Client: The site on my target, a DUF982 domain-containing protein from an unclassified Mesorhizobium, features a tryptophan in a loop near the N terminus. My binder is a nanobody.

Target: MNEGWFAKPVSIAVGFTGEIRNVSSARQAMIILDHHWPDEGTAKYVEARHSCLDVLHGTKAADIAREAFAAAAREARILVE

Starting nanobody: QVQLQESGGGVVGPGGSLRLACAFSGRTSAIDFIAWFRQTPGEERDFVAAIERSTGSTSYGDFVEGRFTITRDNAKNTVNLQMNFLKPEDTADYYCAAIIFLSEVDAKRYWGQGTQVTVSS

In silico complex, binder last:
């Protein structure tokens, strides 16, 4: 399974304490999307999850998934800019 | 904390070879991966190659197309990038990074200063 290293991490604030996570790969992003995401019902969440999965399967460049993940995080208001 | 220093950059003709080295020090036993990225002016850094410290497992960016090989020497705390069949498109600043997982969803990166590779006709 590919790690899918991002050129630049995506920083997000998740959990009750709002701890900042520096998500550095599509694999890490997938764990966040599957287990720690605040709102799983949106189109951007679905696209981010599909993009990260495609990276893990080797069919998509990691930075495409990075941008999709960041967009979903911005929509969910957890993106740290 | 981790410190990194790249070396081995230079100017080479198309089809030539260069060997980059990344020496790292400090809390080196905490390092999970050593990776190479490259950057051209005005662009984001691109992933080149990574090696896992514990297993030696490697991965490469698609543009590498089998031309580069990443290797490690844990005894000397170095990672090398052998670059063969260099093309003008490989011209960039090359950076090594140490990646330390803080959790399964959080990682810290330490960067070196970079070494320039120029492939000119």
């Amino acid at each position: 399974m590919n790690e899918g290293w991002f050129a630049k991490p995506v920083s997000i604030a998740v959990g009750f304490t709002g701890e900042i996570r520096n998500v550095s790969s599509a694999r890490q992003a997938m764990i966040i999307l599957d287990h720690h995401w605040p709102d799983e019902g949106t189109a951007k969440y679905v696209e981010a999850r599909h993009s990260c999965l495609d990276v893990l399967h080797g069919t998509k460049a990691a930075d495409i998934a990075r941008e999709a993940f960041a967009a979903a995080a911005r929509e969910a208001r957890i993106l740290v800019e | 904390q981790v410190q990194l220093q790249e070396s081995g950059g230079g100017v080479v003709g198309p089809g030539g070879s260069l060997r980059l080295a990344c020496a790292f020090s400090g809390r080196t036993s905490a390092i999970d991966f050593i990776a190479w990225f490259r950057q051209t002016p005005g662009e984001e850094r691109d992933f080149v190659a990574a090696i896992e410290r514990s297993t030696g497992s490697t991965s490469y960016g698609d543009f590498v197309e089998g031309r580069f090989t990443i290797t490690r020497d844990n005894a000397k705390n170095t990672v090398n990038l052998q670059m063969n069949f260099l093309k003008p498109e490989d011209t960039a600043d090359y950076y090594c990074a140490a990646i330390i997982f803080l959790s399964e969803v959080d990682a810290k990166r330490y960067w070196g200063q970079g070494t320039q590779v120029t492939v000119s006709s």

How do they meet?

Consultant: The structures and outcomes here are all computed, not measured. With each chain numbered sequentially, that tryptophan is the target's Trp5, surrounded by the nanobody's Phe33, Phe47, Ile99 and Phe101. CDR3 also runs along the target's Arg21–Asn22 strand and reaches its helix at Ile31 and Ile32.

Client: What does D106S do in CDR3?

Consultant: It is predicted to destabilize the complex. Asp106 lies against the target's Arg21 and hydrogen bonds to the backbone of Asn22. With serine there, no reliable binding arrangement emerges, so the cause is unclear. We keep the starting design.

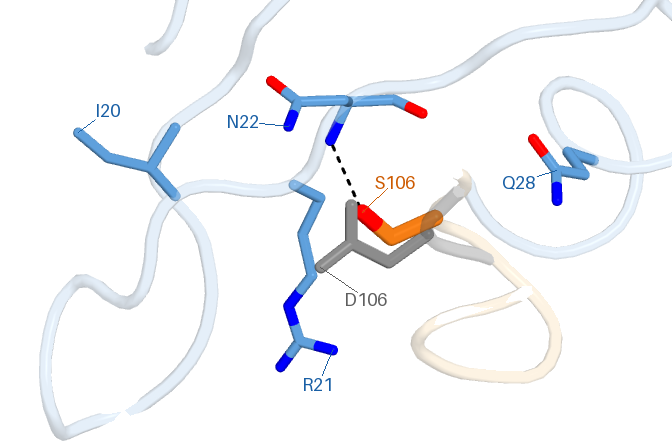
D106S near Arg21 and Asn22, with the old side chain gray, the new one orange and target residues blue. Throughout, dashed lines are the polar contacts of just the one model drawn; a bond that most other predictions lack is treated as absent in the text.

Client: And F101L, in the same loop?

Consultant: The prediction is a more stable complex. Phe101 rests on the target's Trp5, whereas leucine only grazes Trp5 and Gln28. Meanwhile, framework Phe37 gains contact with the target's Phe6. A smaller hydrophobic side chain may let the surrounding surfaces settle together. This becomes the best design so far.

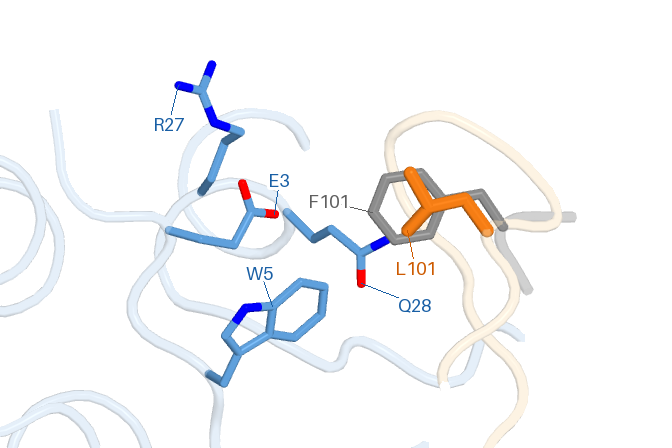
F101L with the target's Trp5 and Gln28.

Client: What about F33W+R109L, in CDR1 and CDR3?

Consultant: Together they are predicted to stabilize the complex, and both carry forward. The larger ring of Trp33 keeps contact with the target's Trp5 and adds Glu3. Arg109 hydrogen bonds to the target backbone at Phe6, Ala7 and Ser24, which leucine merely brushes.

Elsewhere, the nanobody's Phe37 reaches Trp5, its Ser59 hydrogen bonds to Asn2 and the Glu3 backbone, and its Asp46 no longer sits near the like-charged target Asp63. A better fit around the N-terminal loop may outweigh the lost bonds, but neither substitution can take the credit alone.

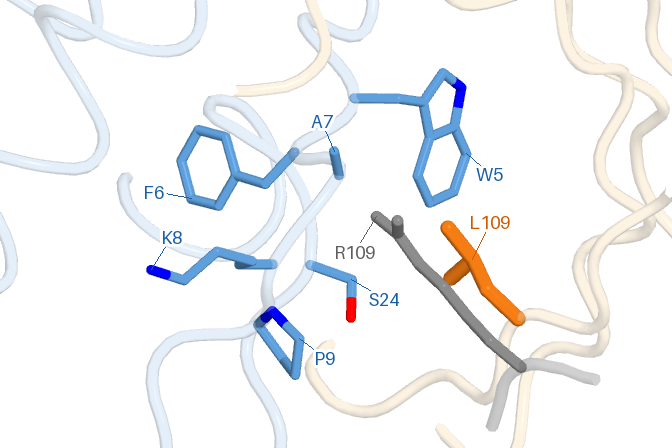
R109L beside the target's Phe6, Ala7 and Ser24.

Client: How does E104S+D106Q fare?

Consultant: This mutant is predicted to destabilize the complex greatly. In the best design so far, Glu104 leans on the target's Ile31, while Asp106 contacts Arg21 and Asn22. The pair removes two negative charges from CDR3, shortening one side chain and lengthening the other. The mutant cannot be placed with confidence, and either substitution could be responsible.

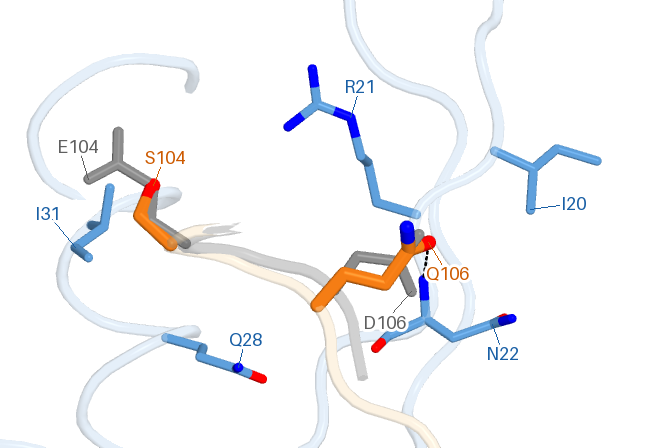
D106Q and E104S near the target's Arg21, Asn22 and Ile31.

Client: Suppose we make A107Y.

Consultant: Expect a much less stable complex. The nanobody's Ala107 forms a backbone-to-backbone hydrogen bond with the target's Asn22, which brings the chains close. Tyrosine could make that bond in principle, but its ring probably lacks room. That is an inference, since the mutant has no dependable docked position.

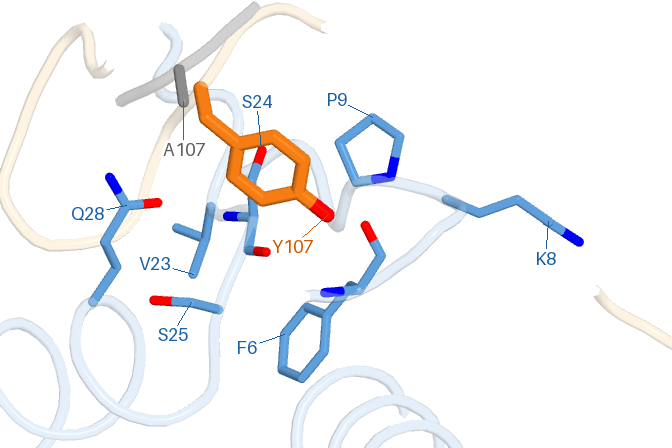
A107Y laid onto the earlier design's pose, near the target's Val23, Ser24 and Gln28.

Client: What happens with V105T in CDR3?

Consultant: Predicted stability stays about the same. Val105 nestles against the target's Arg21, Ile31 and Ile32. Threonine has nearly the same branched shape, keeps both isoleucine contacts and hydrogen bonds to Arg21. That bond may just offset the cost of putting a hydroxyl beside a hydrophobic patch. Valine stays.

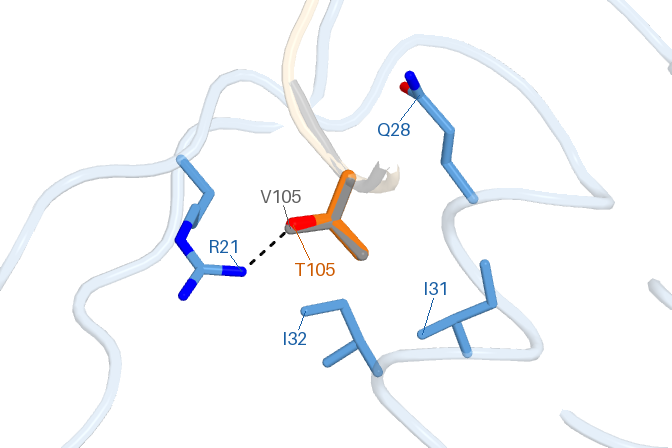
V105T among the target's Arg21, Ile31 and Ile32.

Client: And S59V, over in CDR2?

Consultant: That substitution is predicted to destabilize the complex. Ser59 hydrogen bonds to the target's Asn2 and the backbone of Glu3. Valine has no hydroxyl and makes only glancing contact with Met1 and Asn2. The nanobody's Tyr60 also loses a backbone bond to Asn2, and its Asp62 leaves the target's Lys60 and Ala61. A new backbone bond from Asp106 to the target's Gln28 apparently fails to compensate, so serine stays.

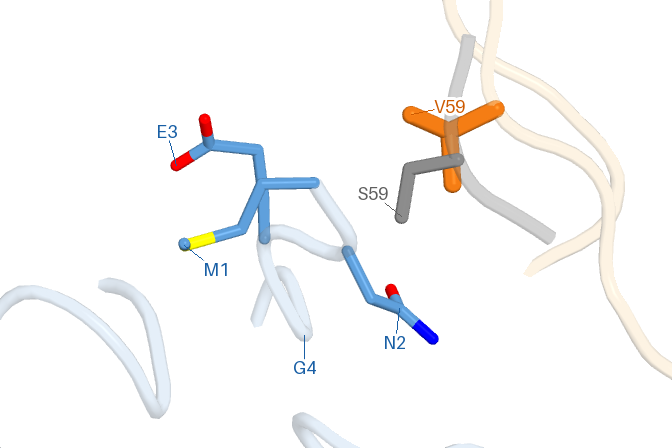
S59V beside the target's Met1, Asn2 and Glu3.

Client: What is the outlook for V105L?

Consultant: A large predicted loss of stability. Leucine still touches the target's Ile31 and Ile32 but gives up valine's contact with Arg21. That alone hardly explains so large an effect. Since threonine is tolerated, the spot probably suits a compact side chain that branches close to the backbone, and hydrophobicity is not enough.

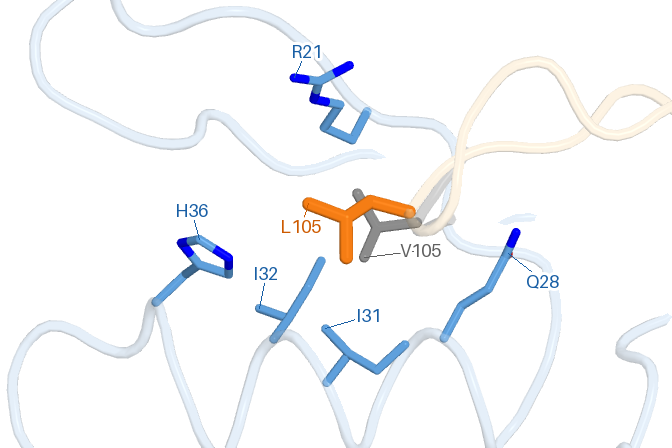
V105L with the target's Arg21, Ile31 and Ile32.

Client: How about D106L?

Consultant: It is predicted to destabilize the complex severely. Leucine's side chain cannot reproduce the hydrogen bond that Asp106 makes to the target's Asn22 backbone, and it brings a nonpolar group to a polar strand edge. That is a plausible cause, though the mutant's placement is too uncertain to confirm it.

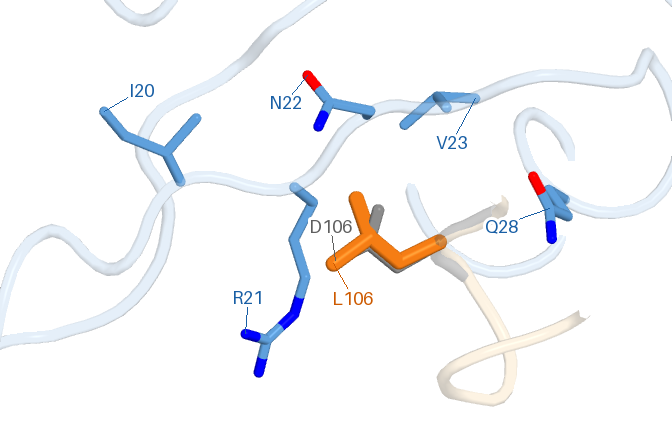
D106L laid onto the earlier design's pose, near the target's Arg21 and Asn22.

Client: What does S59T do?

Consultant: It leaves the predicted stability essentially unchanged. Threonine keeps the hydrogen bond to the target's Asn2 but drops the one to Glu3. The nanobody's Tyr60 and Asp62 lose the same contacts as with valine, so those seem dispensable. As threonine and valine are similar in shape, the hydroxyl's bond to Asn2 is probably what separates them. We keep Ser59.

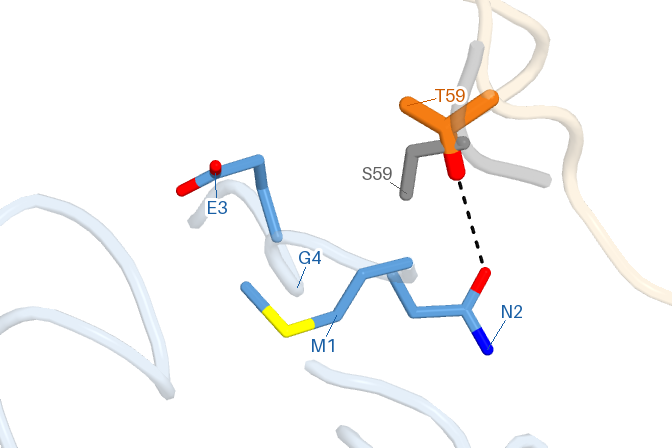
S59T beside the target's Asn2 and Glu3.

Client: And the combination D106S+L109S?

Consultant: The complex is predicted to be far less stable. Asp106 engages the target's Arg21 and Asn22, while Leu109 lightly touches Phe6, Ala7 and Ser24. With both shortened to serine, there is no trustworthy pose to inspect, and this mutant alone cannot apportion the blame.

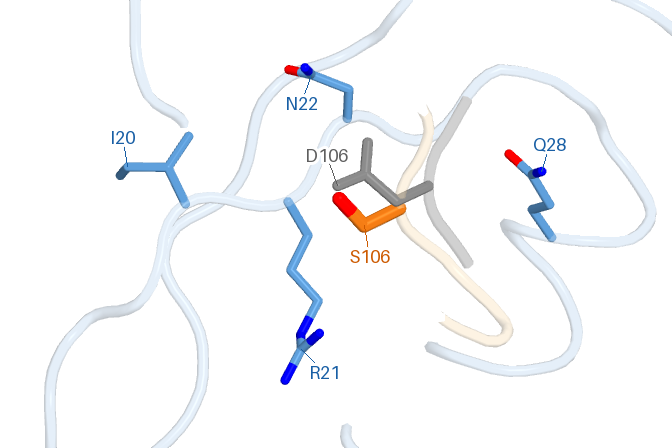
D106S, from the double mutant, near the target's Arg21 and Asn22.

Client: What about D106S alone, on the best design so far?

Consultant: Here it is predicted to stabilize the complex, and it carries forward. Serine gives up aspartate's contact with the target's Arg21, but still rests on Asn22 and hydrogen bonds to its backbone. The nanobody's Ala107 gains a backbone bond to Ser24, and its Phe47 now meets Gly4. Perhaps the smaller side chain lets CDR3 sit closer.

The same substitution is unfavorable in the starting design, so its value appears to depend on the changes at 33, 101 and 109, though the contacts don't show how. It also points to L109S as the damaging part of the preceding pair.

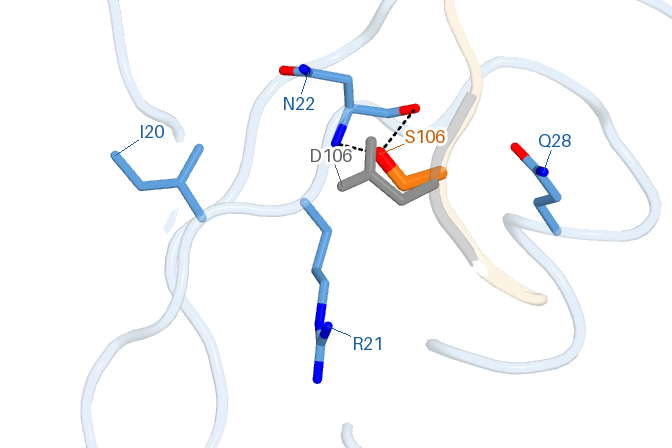
D106S with the target's Arg21 and Asn22.

Client: Does T55D in CDR2 matter?

Consultant: It makes no appreciable difference to predicted stability. Neither threonine nor aspartate has a lasting contact with the target, so the added charge presumably has nothing to act on. Thr55 stays.

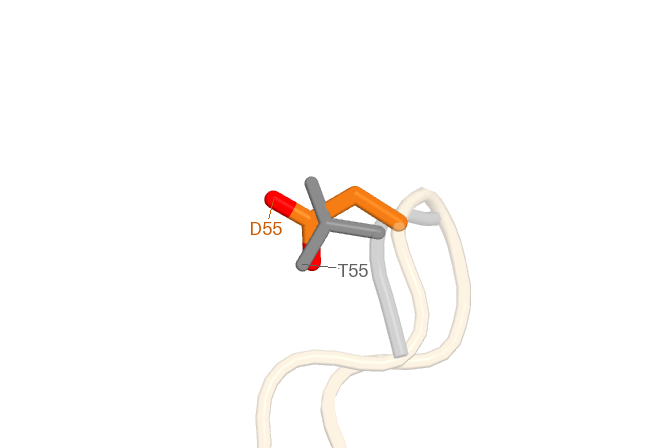
T55D, with no target residue close enough to be drawn.

Client: What would A107P do?

Consultant: Strong destabilization is the prediction. The backbone of Ala107 now bonds to both Asn22 and Ser24 on the target. Proline lacks an amide hydrogen and restricts the loop's shape, so it probably disrupts this pairing. No convincing pose is found to check that against.

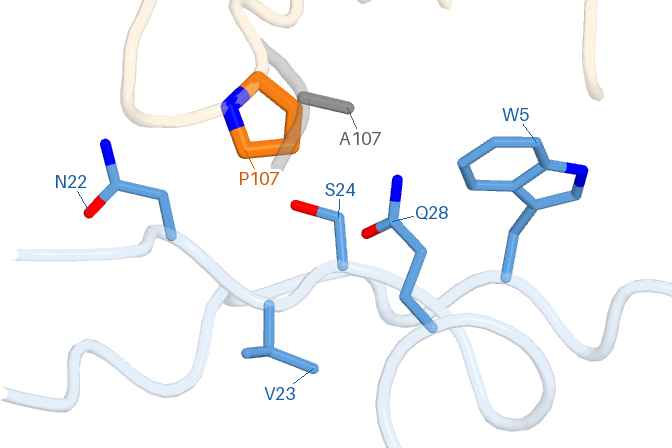
A107P laid onto the earlier design's pose, near the target's Asn22, Val23 and Ser24.

Client: And W33V+L109V?

Consultant: This pair is predicted to destabilize the complex substantially. Val33 still touches the target's Trp5 but cannot reach Glu3 as tryptophan does. Val109 skims only Ser24, losing leucine's light contacts with Phe6 and Ala7. The nanobody's Ser59 loses its bonds to Asn2 and Glu3, and Phe47 leaves Gly4, although Ser106 picks up Arg21. The hold on the N-terminal loop seems to loosen, but the two substitutions cannot be judged separately.

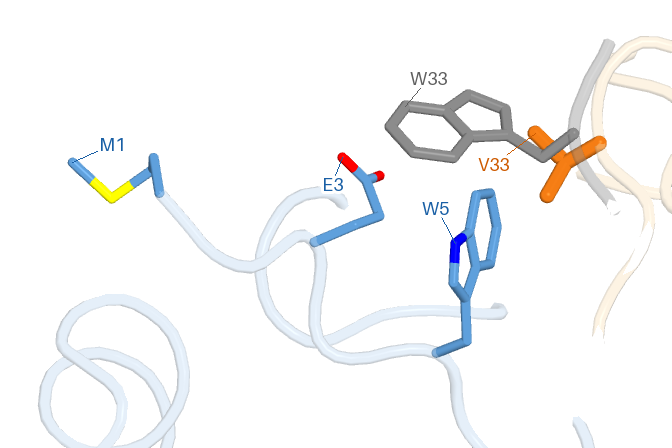
W33V beside the target's Glu3 and Trp5.

Client: How does V105T behave now that Ser106 is present?

Consultant: Predicted stability again holds about level. Threonine retains valine's contacts with the target's Ile31 and Ile32 and hydrogen bonds to Arg21, which again suggests that shape matters most here. Valine remains.

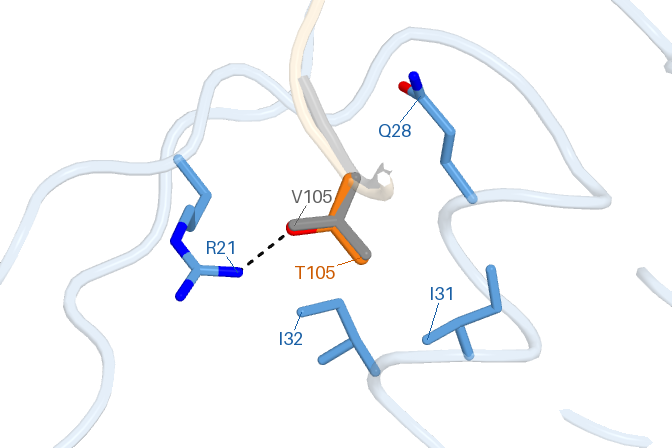
V105T with the target's Arg21, Gln28, Ile31 and Ile32.

Client: Which design comes out best overall?

Consultant: The one carrying F33W+F101L+D106S+R109L. Its interface is modelled with confidence, and the complex is predicted to be far more stable than the starting one.

Final nanobody: QVQLQESGGGVVGPGGSLRLACAFSGRTSAIDWIAWFRQTPGEERDFVAAIERSTGSTSYGDFVEGRFTITRDNAKNTVNLQMNFLKPEDTADYYCAAIILLSEVSAKLYWGQGTQVTVSS

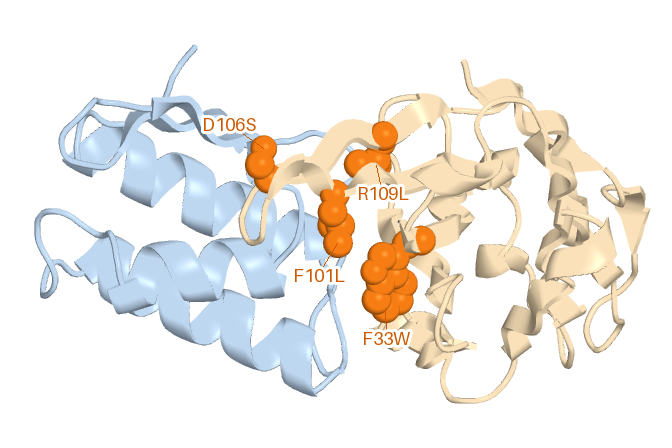
The whole final complex, with the target pale blue, the nanobody pale orange and the side chains that differ from the start as orange spheres.

Client: So what does this target want from a binder?

Consultant: The predictions favor a hydrophobic cradle for the target's Trp5, formed by the nanobody's Trp33, Phe37, Phe47, Ile99 and Leu101, with leucine preferred to phenylalanine at 101. Beside it, they favor a hydroxyl at 59 to bond with the target's Asn2. At the rim, framework Glu44 forms a salt bridge with the target's Lys8, though no mutant tests it.

In CDR3, they favor valine or threonine at 105 against the target's Ile31 and Ile32, a short hydrogen-bonding side chain at 106 for the Asn22 backbone, and alanine at 107 with its backbone free to pair. Serine is preferred at 106 only with the other substitutions in place, and Leu109 is favored in company with Trp33.

They argue against leucine at 105 or 106, tyrosine or proline at 107, valine at 59, serine at 109, and shrinking 33 and 109 together.